A phenylalanine on a strand near the target's C-terminus stood out in the binding site, with side chains from both a strand and a helix of the binder gathered around it. The target was a carbon-nitrogen hydrolase family protein from Campylobacterales, and the starting design was a 70-residue minibinder. All structures and shifts in binding were computed predictions, and none was checked by experiment.

Target sequence: KYFKLEKNKFYNNLKVFHKGEVIHKQSKHKLFSLGDEHLHFAAGEKDEISIFEIDGLKCAALICFELRFIELWEQIKGADLILVSAQWGKARKNHFEILCSALAVANQAFVLASNSANDMMAKGSSIITPYGIVYKNDKKHFVACEVDISETSRIRKYINTNIKIN

Starting binder sequence: MRFLNWGFDPEKWTEEEKEEYRAFDRKYPDEPEIVAGSIVIEFDDGPAVIFLDNSDTIKKSREFLKKLRS

This is the structural model for those sequences.
């Protein structure tokens, strides 16, 4: 009944679409073996985890399990907005929340954390500021939030962590 | 700057949340269809949409959202 099929490579992709085009794509690099991801997906390339720009906004993204790998935080240092898209299991939900907040503070960036799983429907997103302030509305399935992205430059001037200029 | 996010299970959205989706769809009629679980960043020249393109989740989301519009 159970067959090994490894004929085509499938990737767990994050895509960014803007103005009619896919402007960034990355395939999940760190696969979660306890969740059997390595049986269904091939690993993406590490160098796809990079800073990309949307209308001058420096962005980066981490996919789920990748959040646990601090070397990736260093690789994207300098982004003003970090997207974390996850289907993180509820048994370790507090790990997800701790790591997202730490990332925002350590990289002095906004973190937009989304933790959605098919069986764990409909958490609202949270936004974590470079100061570590968390804005959540976890009882709704649609969330809208306004932020002042210039908070990143303000905290970086106030607490110098040697984020390179341009 | 404004961030928007819709959860993965649109069948569990309230009517108010469904109307937010319809309003967004009306506001940006020339943009590709937004799937459940998308993160949106609104820029002056149009939205940026970020999604996980794993085909299972996308297909289920699109099928349900088509029903929501009818």
């Amino acid at each position: 009944k159970y067959f090994k099929l490894e004929k085509n490579k499938f990737y767990n992709n994050l895509k960014v679409f803007h103005k009619g085009e896919v402007i960034h794509k990355q395939s999940k690099h760190k696969l979660f073996s306890l969740g059997d991801e390595h049986l269904h997906f091939a690993a993406g390339e590490k160098d796809e985890i990079s800073i990309f720009e949307i209308d001058g906004l420096k962005c980066a993204a981490l996919i789920c399990f990748e959040l646990r790998f601090i070397e990736l935080w260093e690789q994207i240092k300098g982004a003003d907005l970090i997207l974390v898209s996850a289907q993180w299991g509820k048994a370790r939900k507090n790990h997800f929340e701790i790591l997202c907040s730490a990332l925002a503070v350590a990289n002095q960036a906004f973190v937009l954390a989304s933790n959605s799983a098919n069986d764990m429907m409909a958490k609202g997103s949270s936004i974590i500021t470079p100061y570590g302030i968390v804005y959540k509305n976890d009882k709704k399935h649609f969330v809208a939030c306004e932020v002042d992205i210039s908070e990143t430059s303000r905290i970086r001037k106030y607490i110098n962590t040697n984020i390179k200029i341009n | 700057m404004r961030f928007l996010n819709w959860g993965f299970d649109p069948e569990k959205w309230t009517e108010e949340e469904k109307e937010e989706y319809r309003a967004f769809d009306r506001k940006y009629p020339d943009e590709p269809e937004i799937v459940a679980g998308s993160i949106v960043i609104e820029f002056d020249d149009g939205p940026a949409v970020i999604f996980l393109d794993n085909s299972d989740t996308i297909k289920k989301s699109r099928e349900f959202l088509k029903k929501l519009r009818s």

That phenylalanine, target F142, lay on a strand that paired with the binder's first strand, while the binder's third strand ran along target N13 to F17. Each variant was made by mutating the working design, the best binder so far, and was compared with it.

The first variant combined E20D and D53G. Binder E20, in the first helix, had rested on target F142, and third-strand D53 had formed a salt bridge with target K15 and a backbone hydrogen bond with N13. The pair ranked worse. D20 only grazed F142, and G53 kept the backbone bond alone. Either shortened side chain could have been responsible.

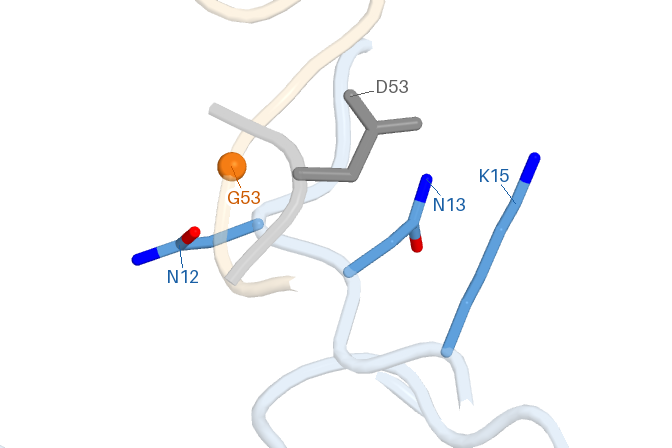
Binder D53G beside target N12, N13 and K15, with the old side chain in gray, the new one in orange and target residues in blue. Dashes in these pictures mark polar contacts in a single prediction; the text goes by what most predictions agree on, which may be fewer bonds.

E17D was tried with E33G. In the first helix, E17 had lain against target K140, H141 and F142 and hydrogen-bonded to H141, while loop residue E33 had no lasting contact. The ranking was essentially unchanged, and neither mutation was kept. D17 held only H141, but binder E16 gained a salt bridge to target K140, which may have compensated.

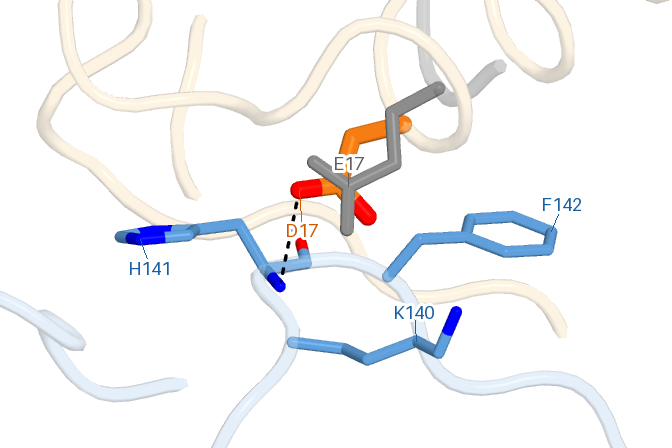
Binder E17D with target K140, H141 and F142.

F3K and G46H altered first-strand F3, which had nestled among target L81, L112, I127 and V147, and a loop glycine that had brushed target H18. This variant ranked far worse and could not be placed reliably on the target. Burying a charge among hydrophobic side chains was a likely cause, although G46H was not tested separately.

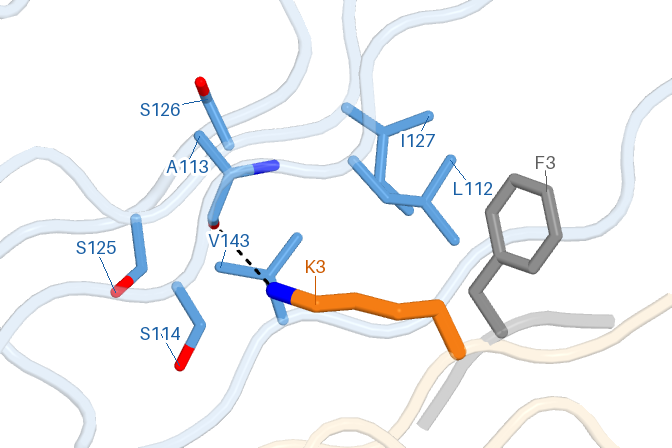
Binder F3K near target L112, S114, I127 and V143.

R2M, P32Y and D53G came together. Binder R2 had skimmed target A144 to E146, P32 had leaned on target F17, and D53 had engaged target N13 and K15. The result ranked far worse, with no dependable binding arrangement. Losing the charge that paired with K15 may have contributed, as may the bulkier loop residue.

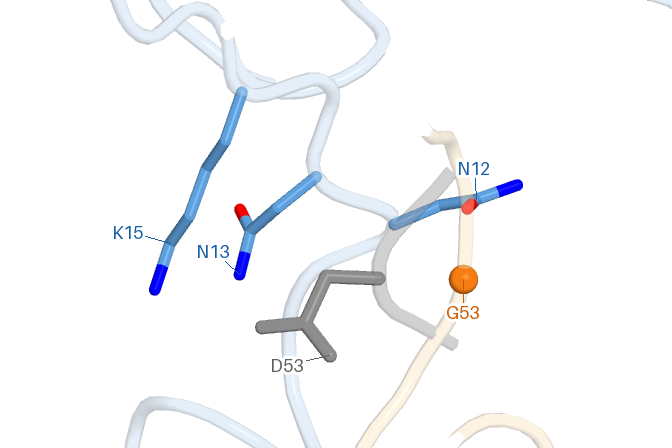
Binder D53G alongside target N12, N13 and K15.

F43Y changed a loop residue that had touched target I54, D55 and L57, and F51I changed a third-strand residue lying against target K15. Together they ranked worse. Y43 hydrogen-bonded to target H18 and D55 but left L57, while I51 kept its backbone bond to K15 and shifted its packing to target F17. The new polar bonds apparently did not repay the altered packing.

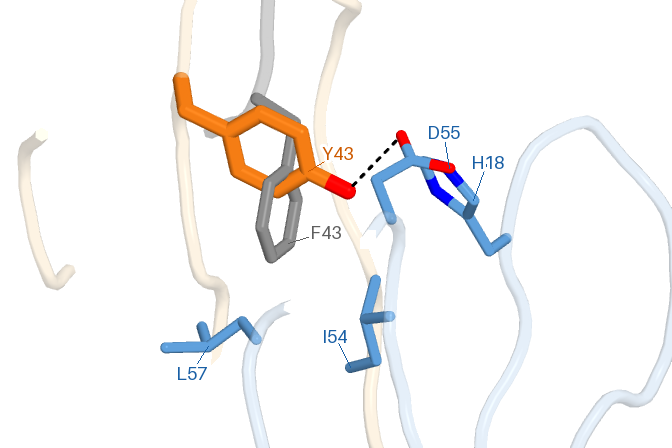
Binder F43Y among target H18, I54, D55 and L57.

F3Y, F8R and F43Q replaced the phenylalanines that had met the hydrophobic patch around target L112, the loop at target S116, and target I54, D55 and L57, respectively. The combination ranked far worse, and its position on the target was uncertain. Making all these sites more polar probably disrupted packing, though no single mutation could be blamed.

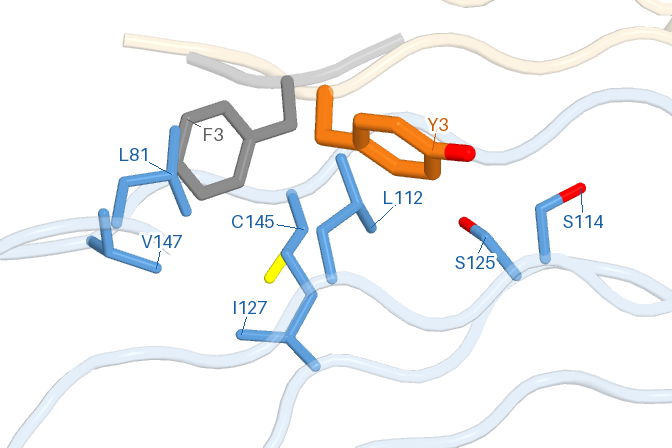
Binder F3Y, overlaid on the earlier design's pose, with target L81, L112, I127 and V147.

F3V and F8L put aliphatic side chains where rings had contacted the target's L112 patch and S116. This variant ranked level with the working design and was not adopted. V3 lost target L81 but retained L112, I127 and V147. L8 touched target Q87 and S116, and binder D9 gained a hydrogen bond to S116. Position 3 thus seemed to tolerate a smaller side chain that stayed nonpolar.

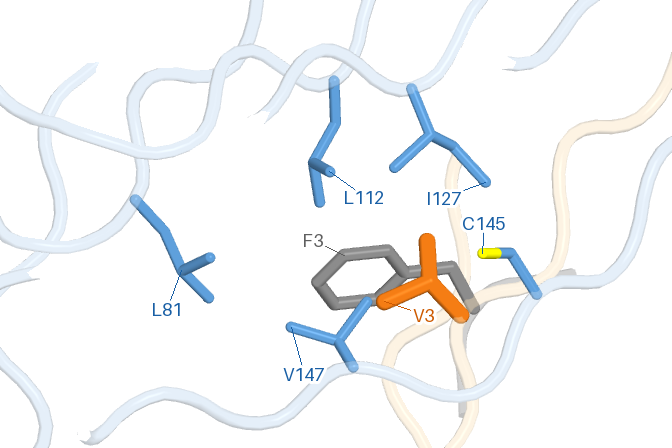
Binder F3V with target L81, L112, I127 and V147.

N5V was paired with R62K. First-strand N5 had contributed only a backbone hydrogen bond to target V143, and R62, in the second helix, had made no persistent contact. The variant ranked far better and became the working design. V5 preserved the backbone bond and settled against target S114, I127 and V143, while binder F3 also reached target F110. Valine favors strands and is easier to bury than an amide, so it was the likelier source of the gain, particularly as K62 stayed off the interface. The two were not separated, however.

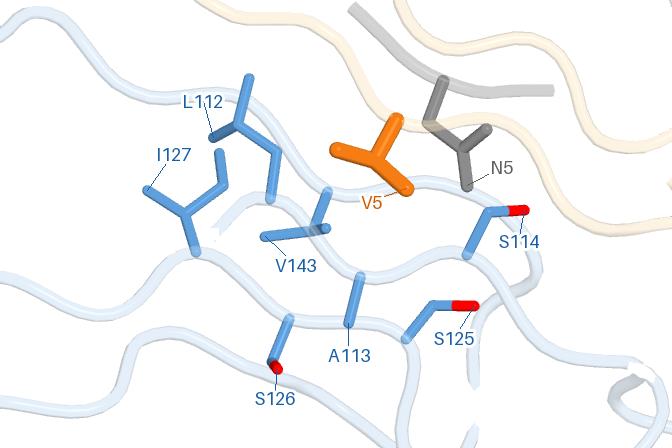
Binder N5V facing target L112, S114, I127 and V143.

On this new background, E17M and L52H changed the glutamate that had touched target K140 and bonded to the H141 backbone, and a third-strand leucine beside target L14 and S85. They ranked worse. M17 lay along K140 to F142 without the hydrogen bond, H52 kept its neighbors and bonded to S85, and binder W13 lost target H141. The missing backbone partner or the polar ring next to L14 could have explained the decline.

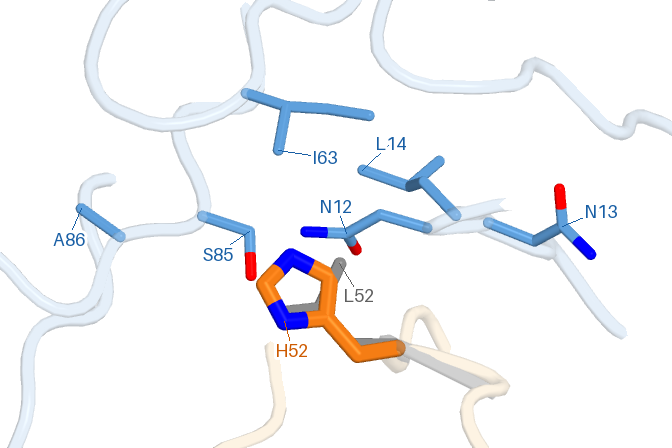
Binder L52H near target L14, I63 and S85.

Another variant carried R2K, F3Y and I50K. Binder R2 had only light contacts around target A144, F3 had filled the L112 patch, and third-strand I50 had sat among target L14, V16 and L83. It ranked far worse and yielded no trustworthy complex. A lysine in the nonpolar surroundings of position 50 and a hydroxyl at position 3 were both plausible liabilities.

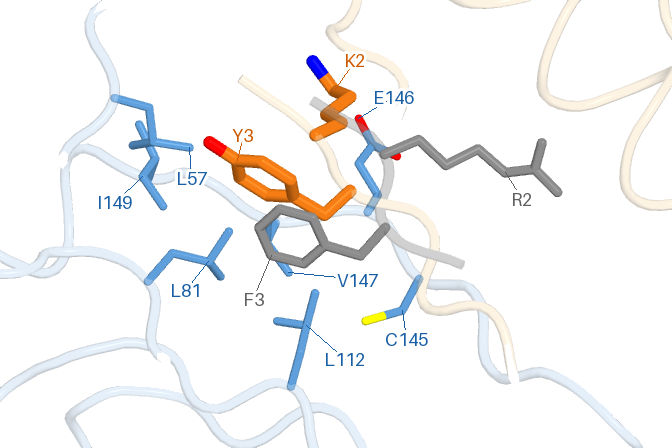
Binder F3Y and R2K with target L81, L112, E146 and V147.

L4H, E31Q and F51S affected a first-strand leucine on target F142 and A144, a loop glutamate just reaching target F17, and the ring over target K15. The set ranked worse. H4 retained F142 alone, Q31 grazed target K19 and G20, and S51 kept only its backbone bond. Binder V5 also lost its packing on target V143. Thinner side-chain coverage of the paired strands was a reasonable explanation.

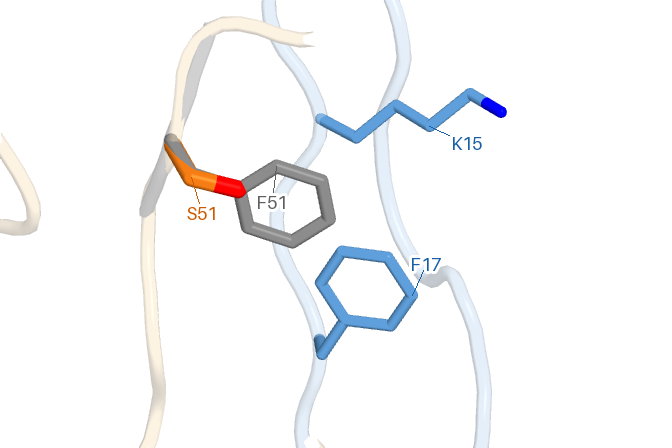
Binder F51S beside target K15 and F17.

V5F and E17L replaced the valine against target S114, I127 and V143 and the glutamate bonded to the target H141 backbone. This pair ranked far worse. F5 reached further, adding target L112, A113 and S126, while L17 touched H141 and F142 without hydrogen bonding. The contacts alone did not explain so large a drop. The ring may have crowded the site, with the lost bond adding to the cost.

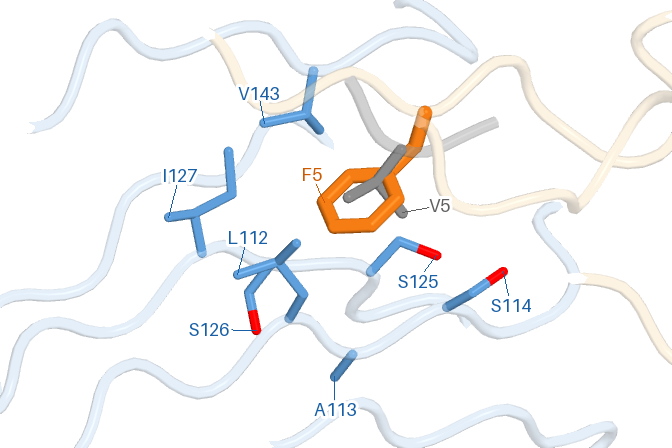
Binder V5F among target L112, A113, S114, S126, I127 and V143.

R2K was combined with I39L. R2 had lightly met the target strand from F142 to E146, and second-strand I39 had pressed on target L83, L112 and S114. The ranking hardly moved, so the working design stood. K2 lay against E146, and L39 kept the same partners, suggesting that either hydrophobic isomer suited that position.

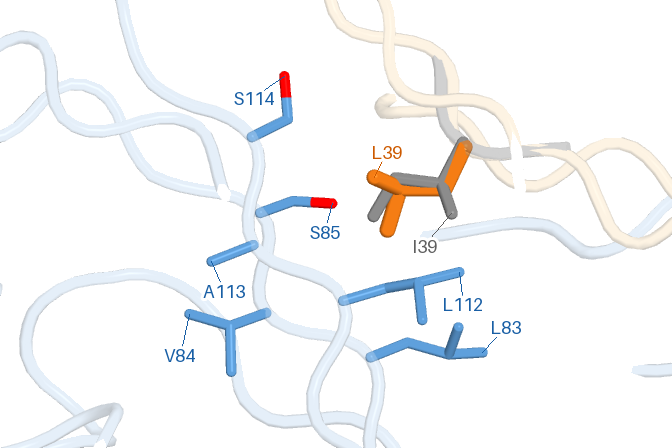
Binder I39L with target L83, L112 and S114.

W6Y and F8L followed. W6 had rested on target F142, with a backbone hydrogen bond to target S114, and F8 now spread over target A86, Q87 and S114 to S116. The variant ranked worse. Y6 retained its contacts, whereas L8 reached only Q87 and S116. F8L had been tolerated alongside F3V when the ring touched less, so it may have had more to lose here, although W6Y could also have mattered.

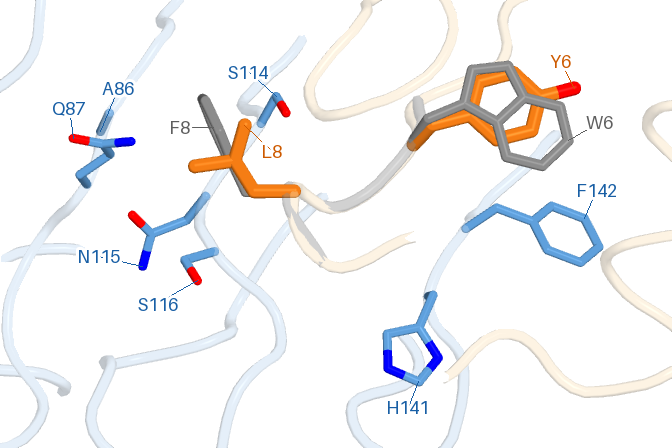
Binder F8L and W6Y near target A86, Q87, S114, S116 and F142.

F3Y, E17Q and A48I altered the residues that had occupied the target's L112 patch, bonded to its H141 backbone, and fitted against its H18 and I54. They ranked far worse, leaving the binding geometry unresolved. Every variant containing F3Y had fared this way, which suggested that the patch disfavored a hydroxyl, but each had carried other mutations too.

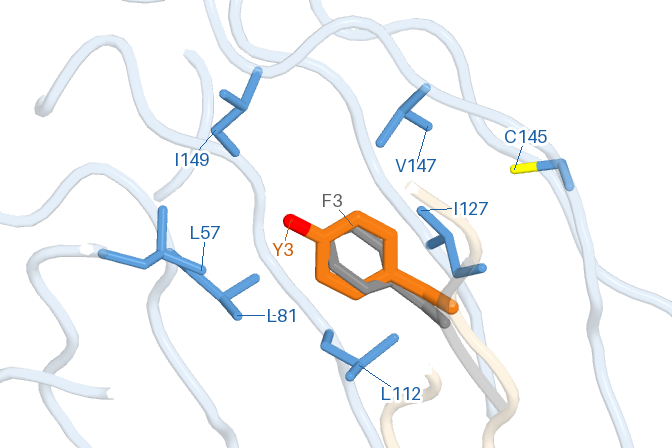
Binder F3Y surrounded by target L57, L81, L112, I127 and V147.

E17D was then joined by S55G and I58L. E17 had contacted target K140 and H141, whereas loop residue S55 and second-helix I58 had no stable partners on the target. The variant ranked better, and all three mutations were carried forward. D17 lay against K140 to F142 and hydrogen-bonded to the backbones of both H141 and F142. Binder F8 gained backbone bonds to target N115 and A117, and binder K12 met A117, while G55 and L58 stayed out of contact. The shorter acid may have seated the helix more closely. Because E17D had brought no gain alongside E33G, any benefit probably depended on the newer background or the accompanying mutations.

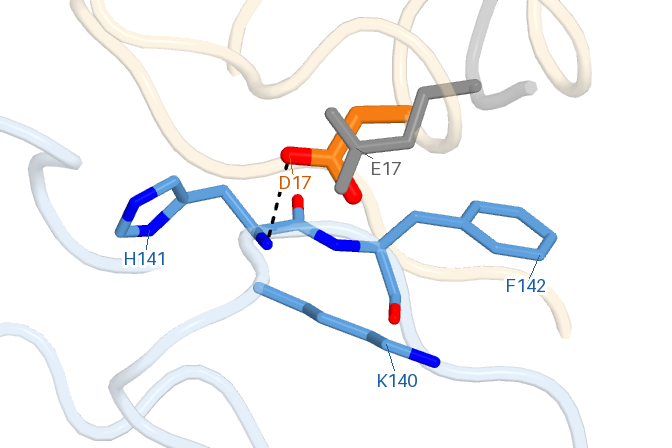
Binder E17D against target K140, H141 and F142.

The best design overall carried N5V, E17D, S55G, I58L and R62K. It ranked far better than the starting design, and its interface was predicted with confidence.

Final binder sequence: MRFLVWGFDPEKWTEEDKEEYRAFDRKYPDEPEIVAGSIVIEFDDGPAVIFLDNGDTLKKSKEFLKKLRS

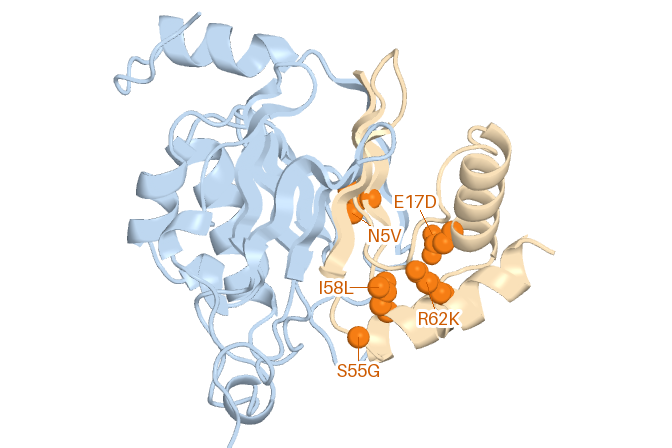
The whole final complex, with the target in pale blue, the binder in pale orange and side chains that differ from the start as orange spheres.

Taken together, the predictions favored a binder that paired its backbone with the target at H141 to V147 and N13 to F17 and covered the hydrophobic surface between them. On the binder's first strand, this meant phenylalanine or valine at position 3 and a compact nonpolar residue, valine, at 5. Isoleucine or leucine served at 39, and the best-ranked designs retained nonpolar L4, I50 and L52 and the rings of W6, F8, F43 and F51. At the edges, the predictions favored an acid at binder position 17, able to hydrogen-bond to the target backbone around H141, and aspartate at 53 opposite target K15. They argued against charged or polar groups at binder positions 3 and 50, a large ring at 5, nonpolar residues at 17, and trimming the side chains that covered target K15 and F142. Since every variant combined mutations, each of these preferences remained an inference.